The target is a bacterial DUF7660 domain-containing protein. Its binding site is a largely acidic surface formed by helices and neighbouring loops, and the binder is a 75-residue helical minibinder.

Target sequence: MSNQLISKLENVKTRADLSEFVSALLNDLEGNNAEWENASLSDFLEAMSSWIEDMDGYYKNQGKPFSEDQPWKLFADILYASKIYE

Starting binder sequence: MSEKERLYERIKRLLKEIAFYKRLVKEAFSVVKELAAAGASPEAIDSADDLWKANARIHRRKQRKYQRALRKYLS

Backbone model:
């Protein structure tokens, strides 16, 4: 279940890919709710705000480049993180 | 799992994360000091300083989230 969502996340490149990813994320919320740390809208938005502030440190600690060149993938990453970031 | 049980597990994870990021803050600060003492470039020192500050933000946020979870658990 969640590996299909992660696979789709990793393949997001275009605006259309992002739209498909968001649809998959909605299906995951409905069909896999127990795996969501942040299942309410308020919890999700709070997690999103927190992740956006913290993500530069996360990538630096991992030795990964933080790129703003791929806006569709960046937004998909933020949405996915908002599901689980606490 | 009950709400109390979920909060308890979340508190346990947050305490582990607080300890982890406290170590990362100390380590990142040590790197800043070592680079400064070695006369490293301003760019290298600034990059190390940015990492120190980023980890400090995460550490502080985890502490706030822990306090909030604890208050809910005890209410």

The helical part of the target site comprises Glu46, Ser50, Glu53, Asp54, Asp56, Gly57, Tyr58, Lys60 and Asn61, while loops supply Glu37, Asn38, Tyr85 and Glu86. All structures and binding outcomes described here are computed predictions, not measurements. Each design makes one swap in the binder and is compared with the parent sequence, meaning the best design up to that point.

Would N55L, in the binder's second helix, tighten or loosen the predicted grip on the target?

Result: Loosen it. Binder Asn55 forms a hydrogen bond with target Asn61, and with leucine in its place the binder cannot be positioned reliably. Leucine is similar in size but has no amide, so the missing hydrogen bond is the likely cause.

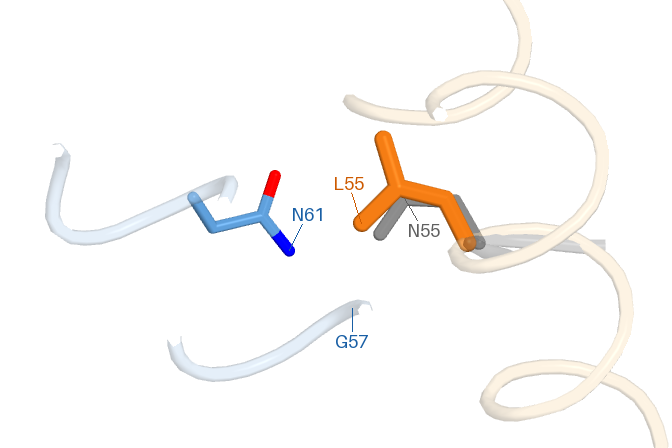
N55L laid onto the parent's pose, with the old side chain in gray, the new one in orange, and target Gly57 and Asn61 in blue. The close-ups each come from a single predicted structure, whose polar contacts are dashed; the text counts only contacts that most of the models share.

Does the I58Y swap, also in the second helix, enhance modelled binding?

Result: No, it reduces predicted binding. Binder Ile58 rests against target Asp54 and Gly57, whereas the tyrosine design has no dependable docking arrangement. Glycine lets a neighbour approach the target backbone closely, and a long phenol ring may not fit where isoleucine does.

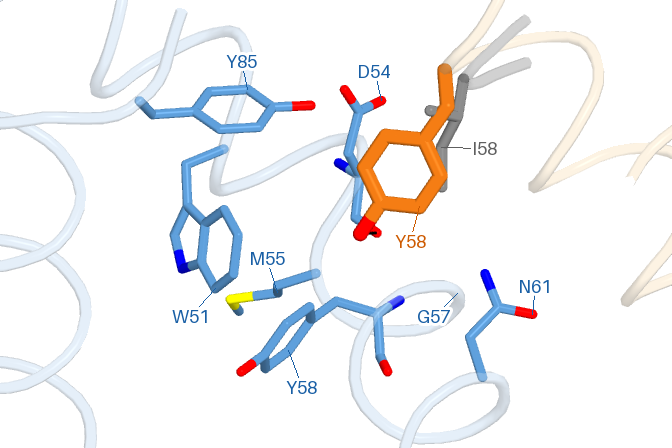
I58Y with surrounding target residues, including Asp54, Gly57, Tyr58 and Tyr85.

Imagine a binder that differs from the parent sequence only by S47D, in the second helix. How would its affinity compare?

Result: Much higher predicted affinity, and S47D is carried forward. Neither serine nor aspartate keeps a lasting contact with the target, although binder Arg61 now lies against target Tyr85. Attraction to nearby target Lys60 could contribute, but the contacts do not explain a gain this large.

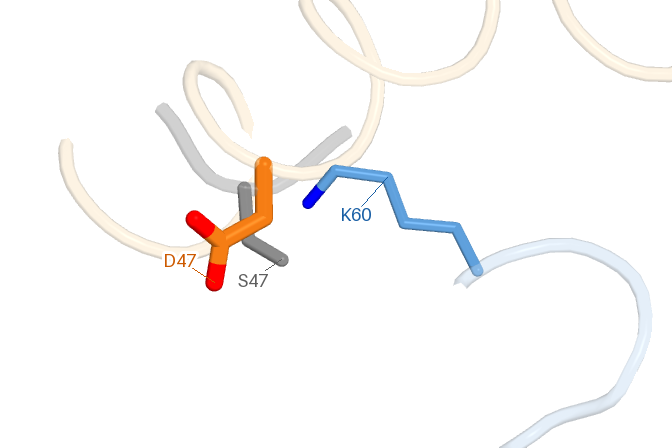
S47D shown with target Lys60.

Is predicted binding preserved, improved, or reduced following I58F?

Result: Greatly reduced. In the new parent sequence, binder Ile58 nestles against target Asp54, Gly57 and Tyr58. With phenylalanine, no convincing complex emerges. Since this ring lacks tyrosine's hydroxyl and still loses, the trouble probably lies in its size and flat shape.

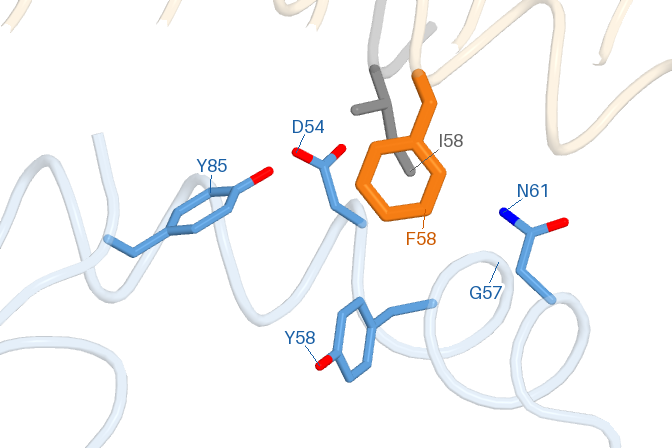
I58F among target Asp54, Gly57, Tyr58, Asn61 and Tyr85.

Is the R13V design, altered in the first helix, a weaker or stronger partner for the target?

Result: Far weaker, the prediction suggests. Binder Arg13 forms salt bridges with Glu37 and Glu86 in the target's loops, and with valine the binder's placement becomes uncertain. A short, uncharged side chain presumably has no way to reach or hold these carboxylates.

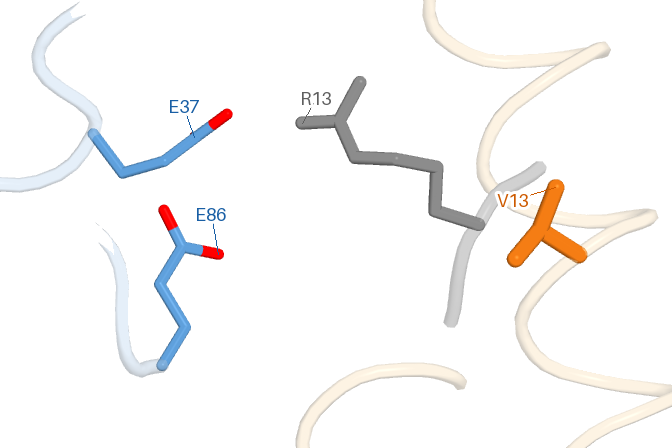
R13V shown with target Glu37 and Glu86.

Is R10M, one turn earlier in that helix, predicted to improve on the parent sequence?

Result: No, it is a large step backward. Binder Arg10 pairs with the charges of target Glu37 and Glu86 and donates a hydrogen bond to the Glu37 backbone. The methionine design yields no trustworthy bound structure. Methionine is long and flexible but neutral, which suggests that reach alone is insufficient.

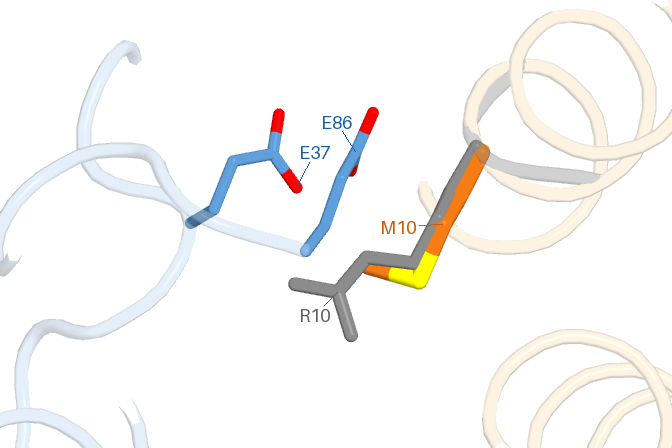
R10M laid onto the parent's pose, with target Glu37 and Glu86.

Would R13Y tighten or loosen the modelled grip on the target?

Result: Loosen it considerably. Binder Tyr13 leans against target Glu86, but arginine's salt bridges to Glu37 and Glu86 are gone. Tyrosine is large enough to touch the acidic patch, yet touching it seems a poor substitute for matching its charge.

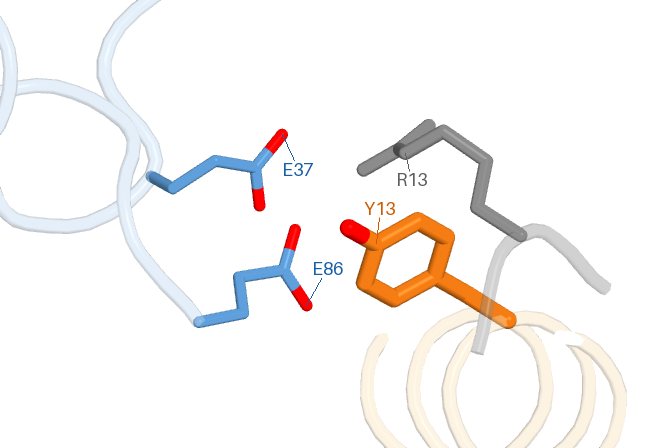
R13Y shown with target Glu37 and Glu86.

Does R64A, in the second helix, enhance binding to the target?

Result: Yes, it enhances predicted binding, and R64A joins S47D in the parent sequence. Neither Arg64 nor Ala64 of the binder engages the target consistently, so the contacts offer no explanation. Alanine favors helices, and removing a charge from this very basic stretch might ease repulsion within the binder.

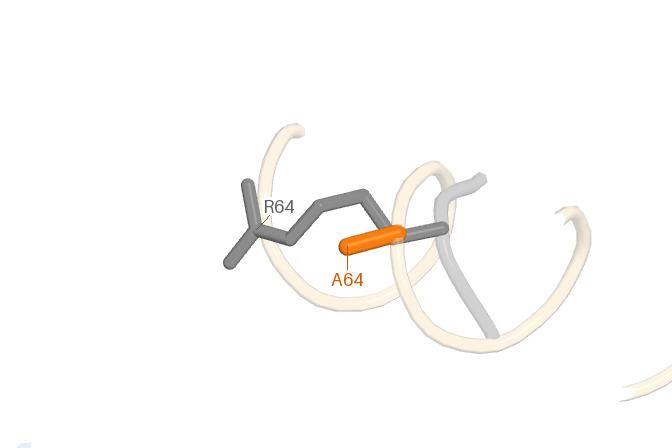
R64A, with no target residue close enough to be drawn.

Suppose the only change to the parent sequence is Y21W, in the first helix. How would affinity compare?

Result: Higher computed affinity, so Y21W is kept as well. Both the old and new rings lie against target Tyr58, and tryptophan's broader surface may cover it better. Elsewhere, binder Lys62 gains contact with target Tyr85, and binder Glu17 no longer sits close to the like charge of target Glu86. Either shift could also help.

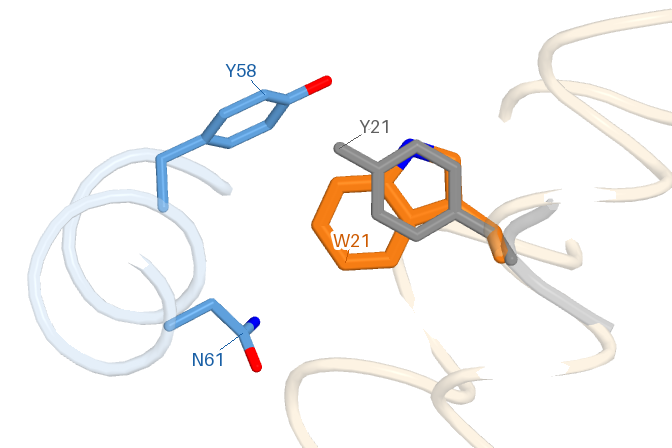
Y21W shown with target Tyr58 and Asn61.

Following R57Y in the second helix, is modelled binding preserved, improved, or reduced?

Result: Reduced. Binder Arg57 only grazes target Glu53, Asp54 and Asp56, and tyrosine brushes Glu53 and Asp54 just as lightly. Such faint contacts explain little, but opposite charges attract at a distance, so arginine may be useful beside this acidic cluster even without a firm salt bridge.

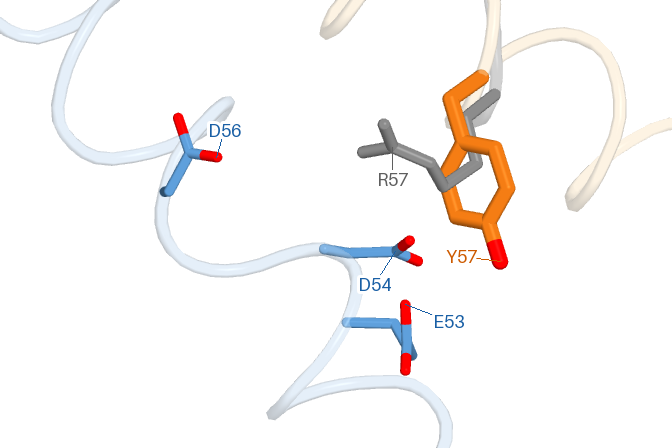
R57Y beside target Glu53, Asp54 and Asp56.

Does L51Y, in the second helix, make the binder a weaker or stronger partner?

Result: A much weaker one, as modelled. Binder Leu51 rests on target Lys60. Tyrosine keeps that contact and adds packing and a hydrogen bond with target Asn61. However, binder Arg10 loses its hydrogen bond to the target Glu37 backbone, and binder Glu17 again approaches target Glu86, which binder Lys62 now also lies against. The larger ring may shift the whole binder, at a cost that outweighs its local gains.

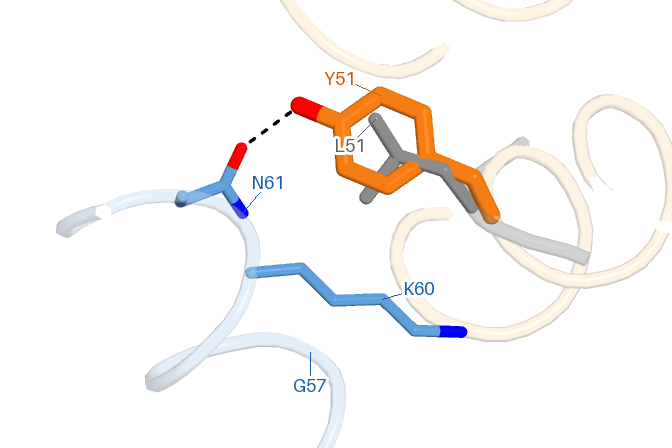
L51Y shown with target Gly57, Lys60 and Asn61.

Is K4S, near the start of the first helix, predicted to be an improvement on the parent sequence?

Result: No, the two are roughly equal, and the swap is not kept. Neither lysine nor serine has a persistent partner on the target, which fits a position outside the interface.

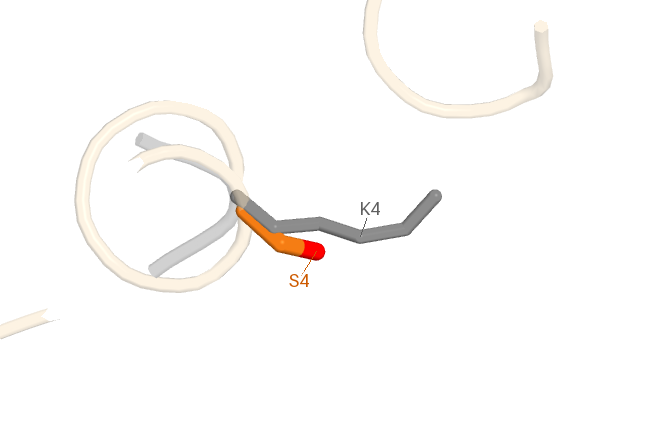
K4S, with no target residue near enough to be drawn.

Would R10M tighten or loosen the predicted grip now that the parent sequence carries S47D/R64A/Y21W?

Result: Loosen it. Binder Met10 makes only glancing contact with target Glu86, giving up arginine's salt bridges to Glu37 and Glu86 and its hydrogen bond to the Glu37 backbone. Binder Lys62 gains packing against target Glu86. The penalty is milder than before, perhaps because this parent better tolerates the missing charge.

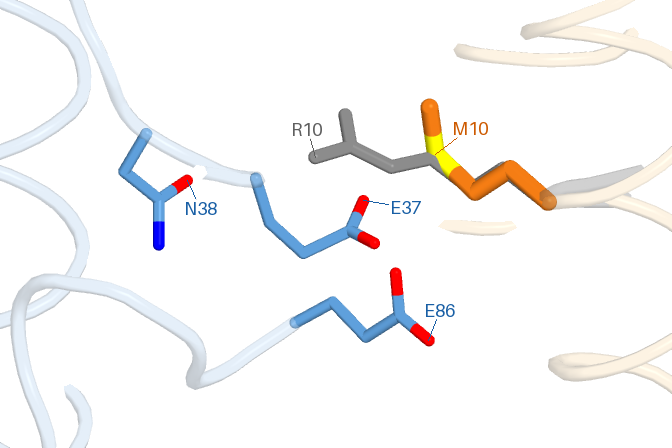
R10M shown with target Glu37, Asn38 and Glu86.

Does the K62A swap, in the second helix, enhance binding?

Result: No, it sharply reduces predicted binding. Binder Lys62 lies along target Tyr85 and hydrogen-bonds to the Glu86 backbone, while alanine holds neither. Binder Arg10 also lets go of target Glu37, and binder Lys65 loses its salt bridge to target Glu46, though binder Arg57 gains one with target Glu53. The lysine's long stem and charged tip appear to help seat this whole region.

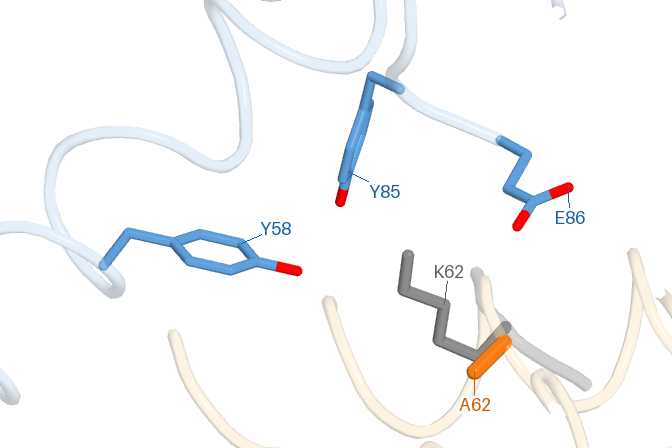
K62A shown with target Tyr58, Tyr85 and Glu86.

Picture the parent sequence with I58H as its only change. How would its affinity compare?

Result: Far lower predicted affinity. Binder Ile58 fits against target Asp54, Gly57 and Tyr58, but the histidine design settles into no reliable position. Histidine is smaller and more polar than phenylalanine, so its loss strengthens the inference that flat rings suit this spot poorly.

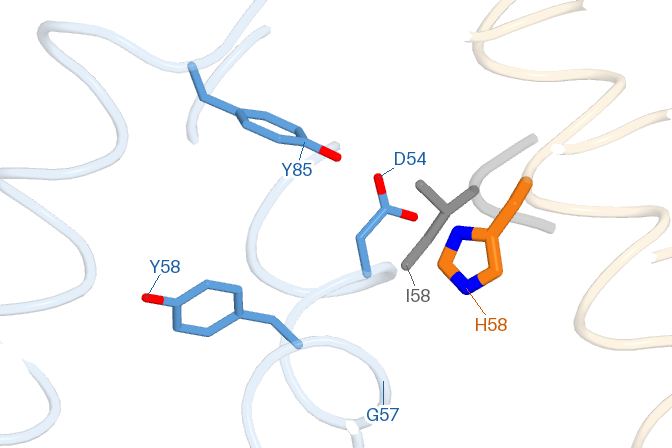
I58H among target Asp54, Gly57, Tyr58 and Tyr85.

Is computed binding preserved, improved, or reduced following I58L?

Result: Reduced. Leucine still meets target Asp54, Gly57 and Tyr58, but other contacts rearrange. Binder Leu51 reaches target Asn61 and binder Arg57 engages target Glu53, while binder Arg10 releases target Glu37 and binder Arg61 loses its packing against target Ser50. Leucine and isoleucine differ only in where they branch, so exact shape here probably influences how the binder sits.

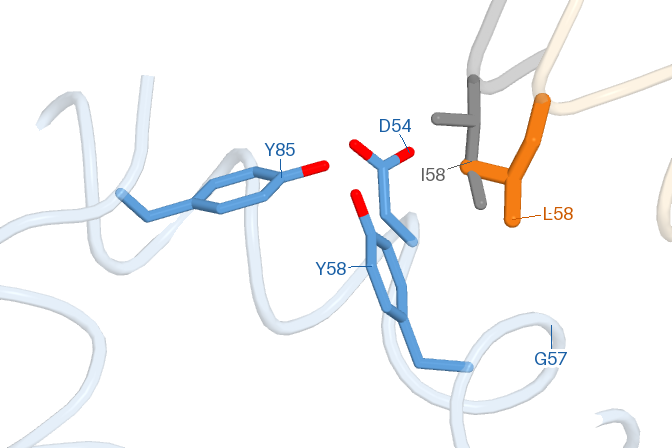
I58L among target Asp54, Gly57, Tyr58 and Tyr85.

Is the R61Y design, altered in the second helix, a weaker or stronger partner for the target?

Result: Much weaker, by prediction. Binder Arg61 hydrogen-bonds to target Ser50 and forms salt bridges with Glu53 and Asp54. Tyrosine merely rests against target Ser50 and Tyr85, and the packing of binder Lys62 moves from target Tyr85 to Glu86. The ring apparently cannot replace arginine's polar network, and it may also displace its neighbour.

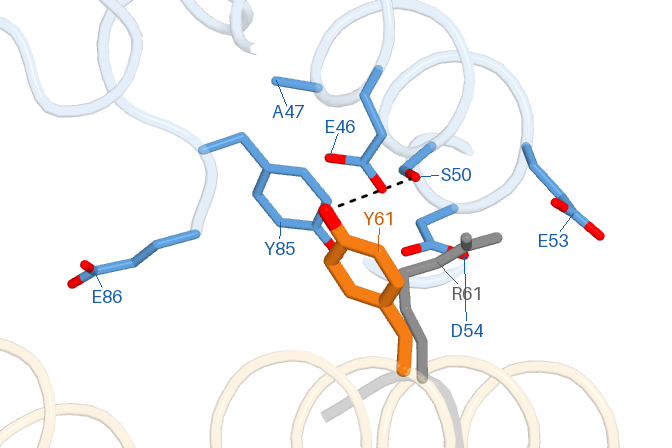
R61Y with surrounding target residues, including Ser50, Glu53, Asp54 and Tyr85.

Is R13K predicted to be an improvement on the parent sequence?

Result: No, it is a step backward. Binder Lys13 retains the salt bridges to target Glu37 and Glu86, so the contacts alone do not explain the drop. Arginine's broad guanidinium group may span the carboxylates better than lysine's compact amine. The loss is smaller than with valine or tyrosine on an earlier parent, consistent with charge supplying part of what this position needs.

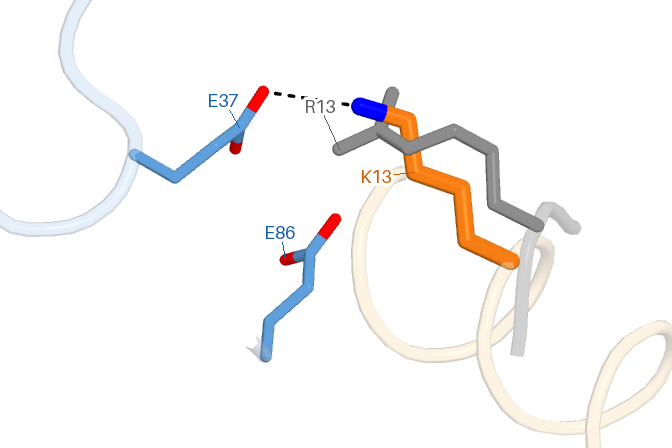
R13K shown with target Glu37 and Glu86.

The best design overall is Y21W/S47D/R64A. It is predicted to bind far better than the starting sequence, and its interface is modelled with confidence.

Final binder sequence: MSEKERLYERIKRLLKEIAFWKRLVKEAFSVVKELAAAGASPEAIDDADDLWKANARIHRRKQAKYQRALRKYLS

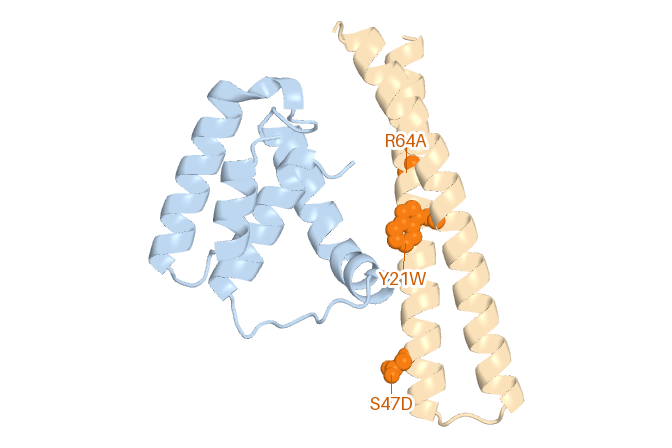
The final complex, with the target in pale blue, the binder in pale orange, and the Y21W/S47D/R64A side chains as orange spheres.

Against this target, the predictions favor long, positively charged side chains facing the acidic patches. On the binder's first helix, Arg10 and Arg13 hold target Glu37 and Glu86, and even lysine falls short at position 13. On the second helix, binder Arg61 ties together target Ser50, Glu53 and Asp54, binder Lys62 engages target Tyr85 and Glu86, and binder Lys65, which no swap tests, pairs with target Glu46. Arginine is also preferred to tyrosine at binder position 57. Positive charge is not wanted everywhere, however: the binder fares better with Ala64 and Asp47, neither of which keeps a direct hold on the target.

Around target Gly57 to Asn61, the predictions favor a close match of shape. That means isoleucine at binder position 58, tryptophan at 21 against target Tyr58, leucine at 51 against target Lys60, and asparagine at 55 to hydrogen-bond with target Asn61, which the untested binder Leu24 also touches. They argue against neutral replacements for binder Arg10, Arg13, Arg61 or Lys62, against rings or altered branching at 58, against tyrosine at 51, and against trading the amide at 55 for a hydrocarbon.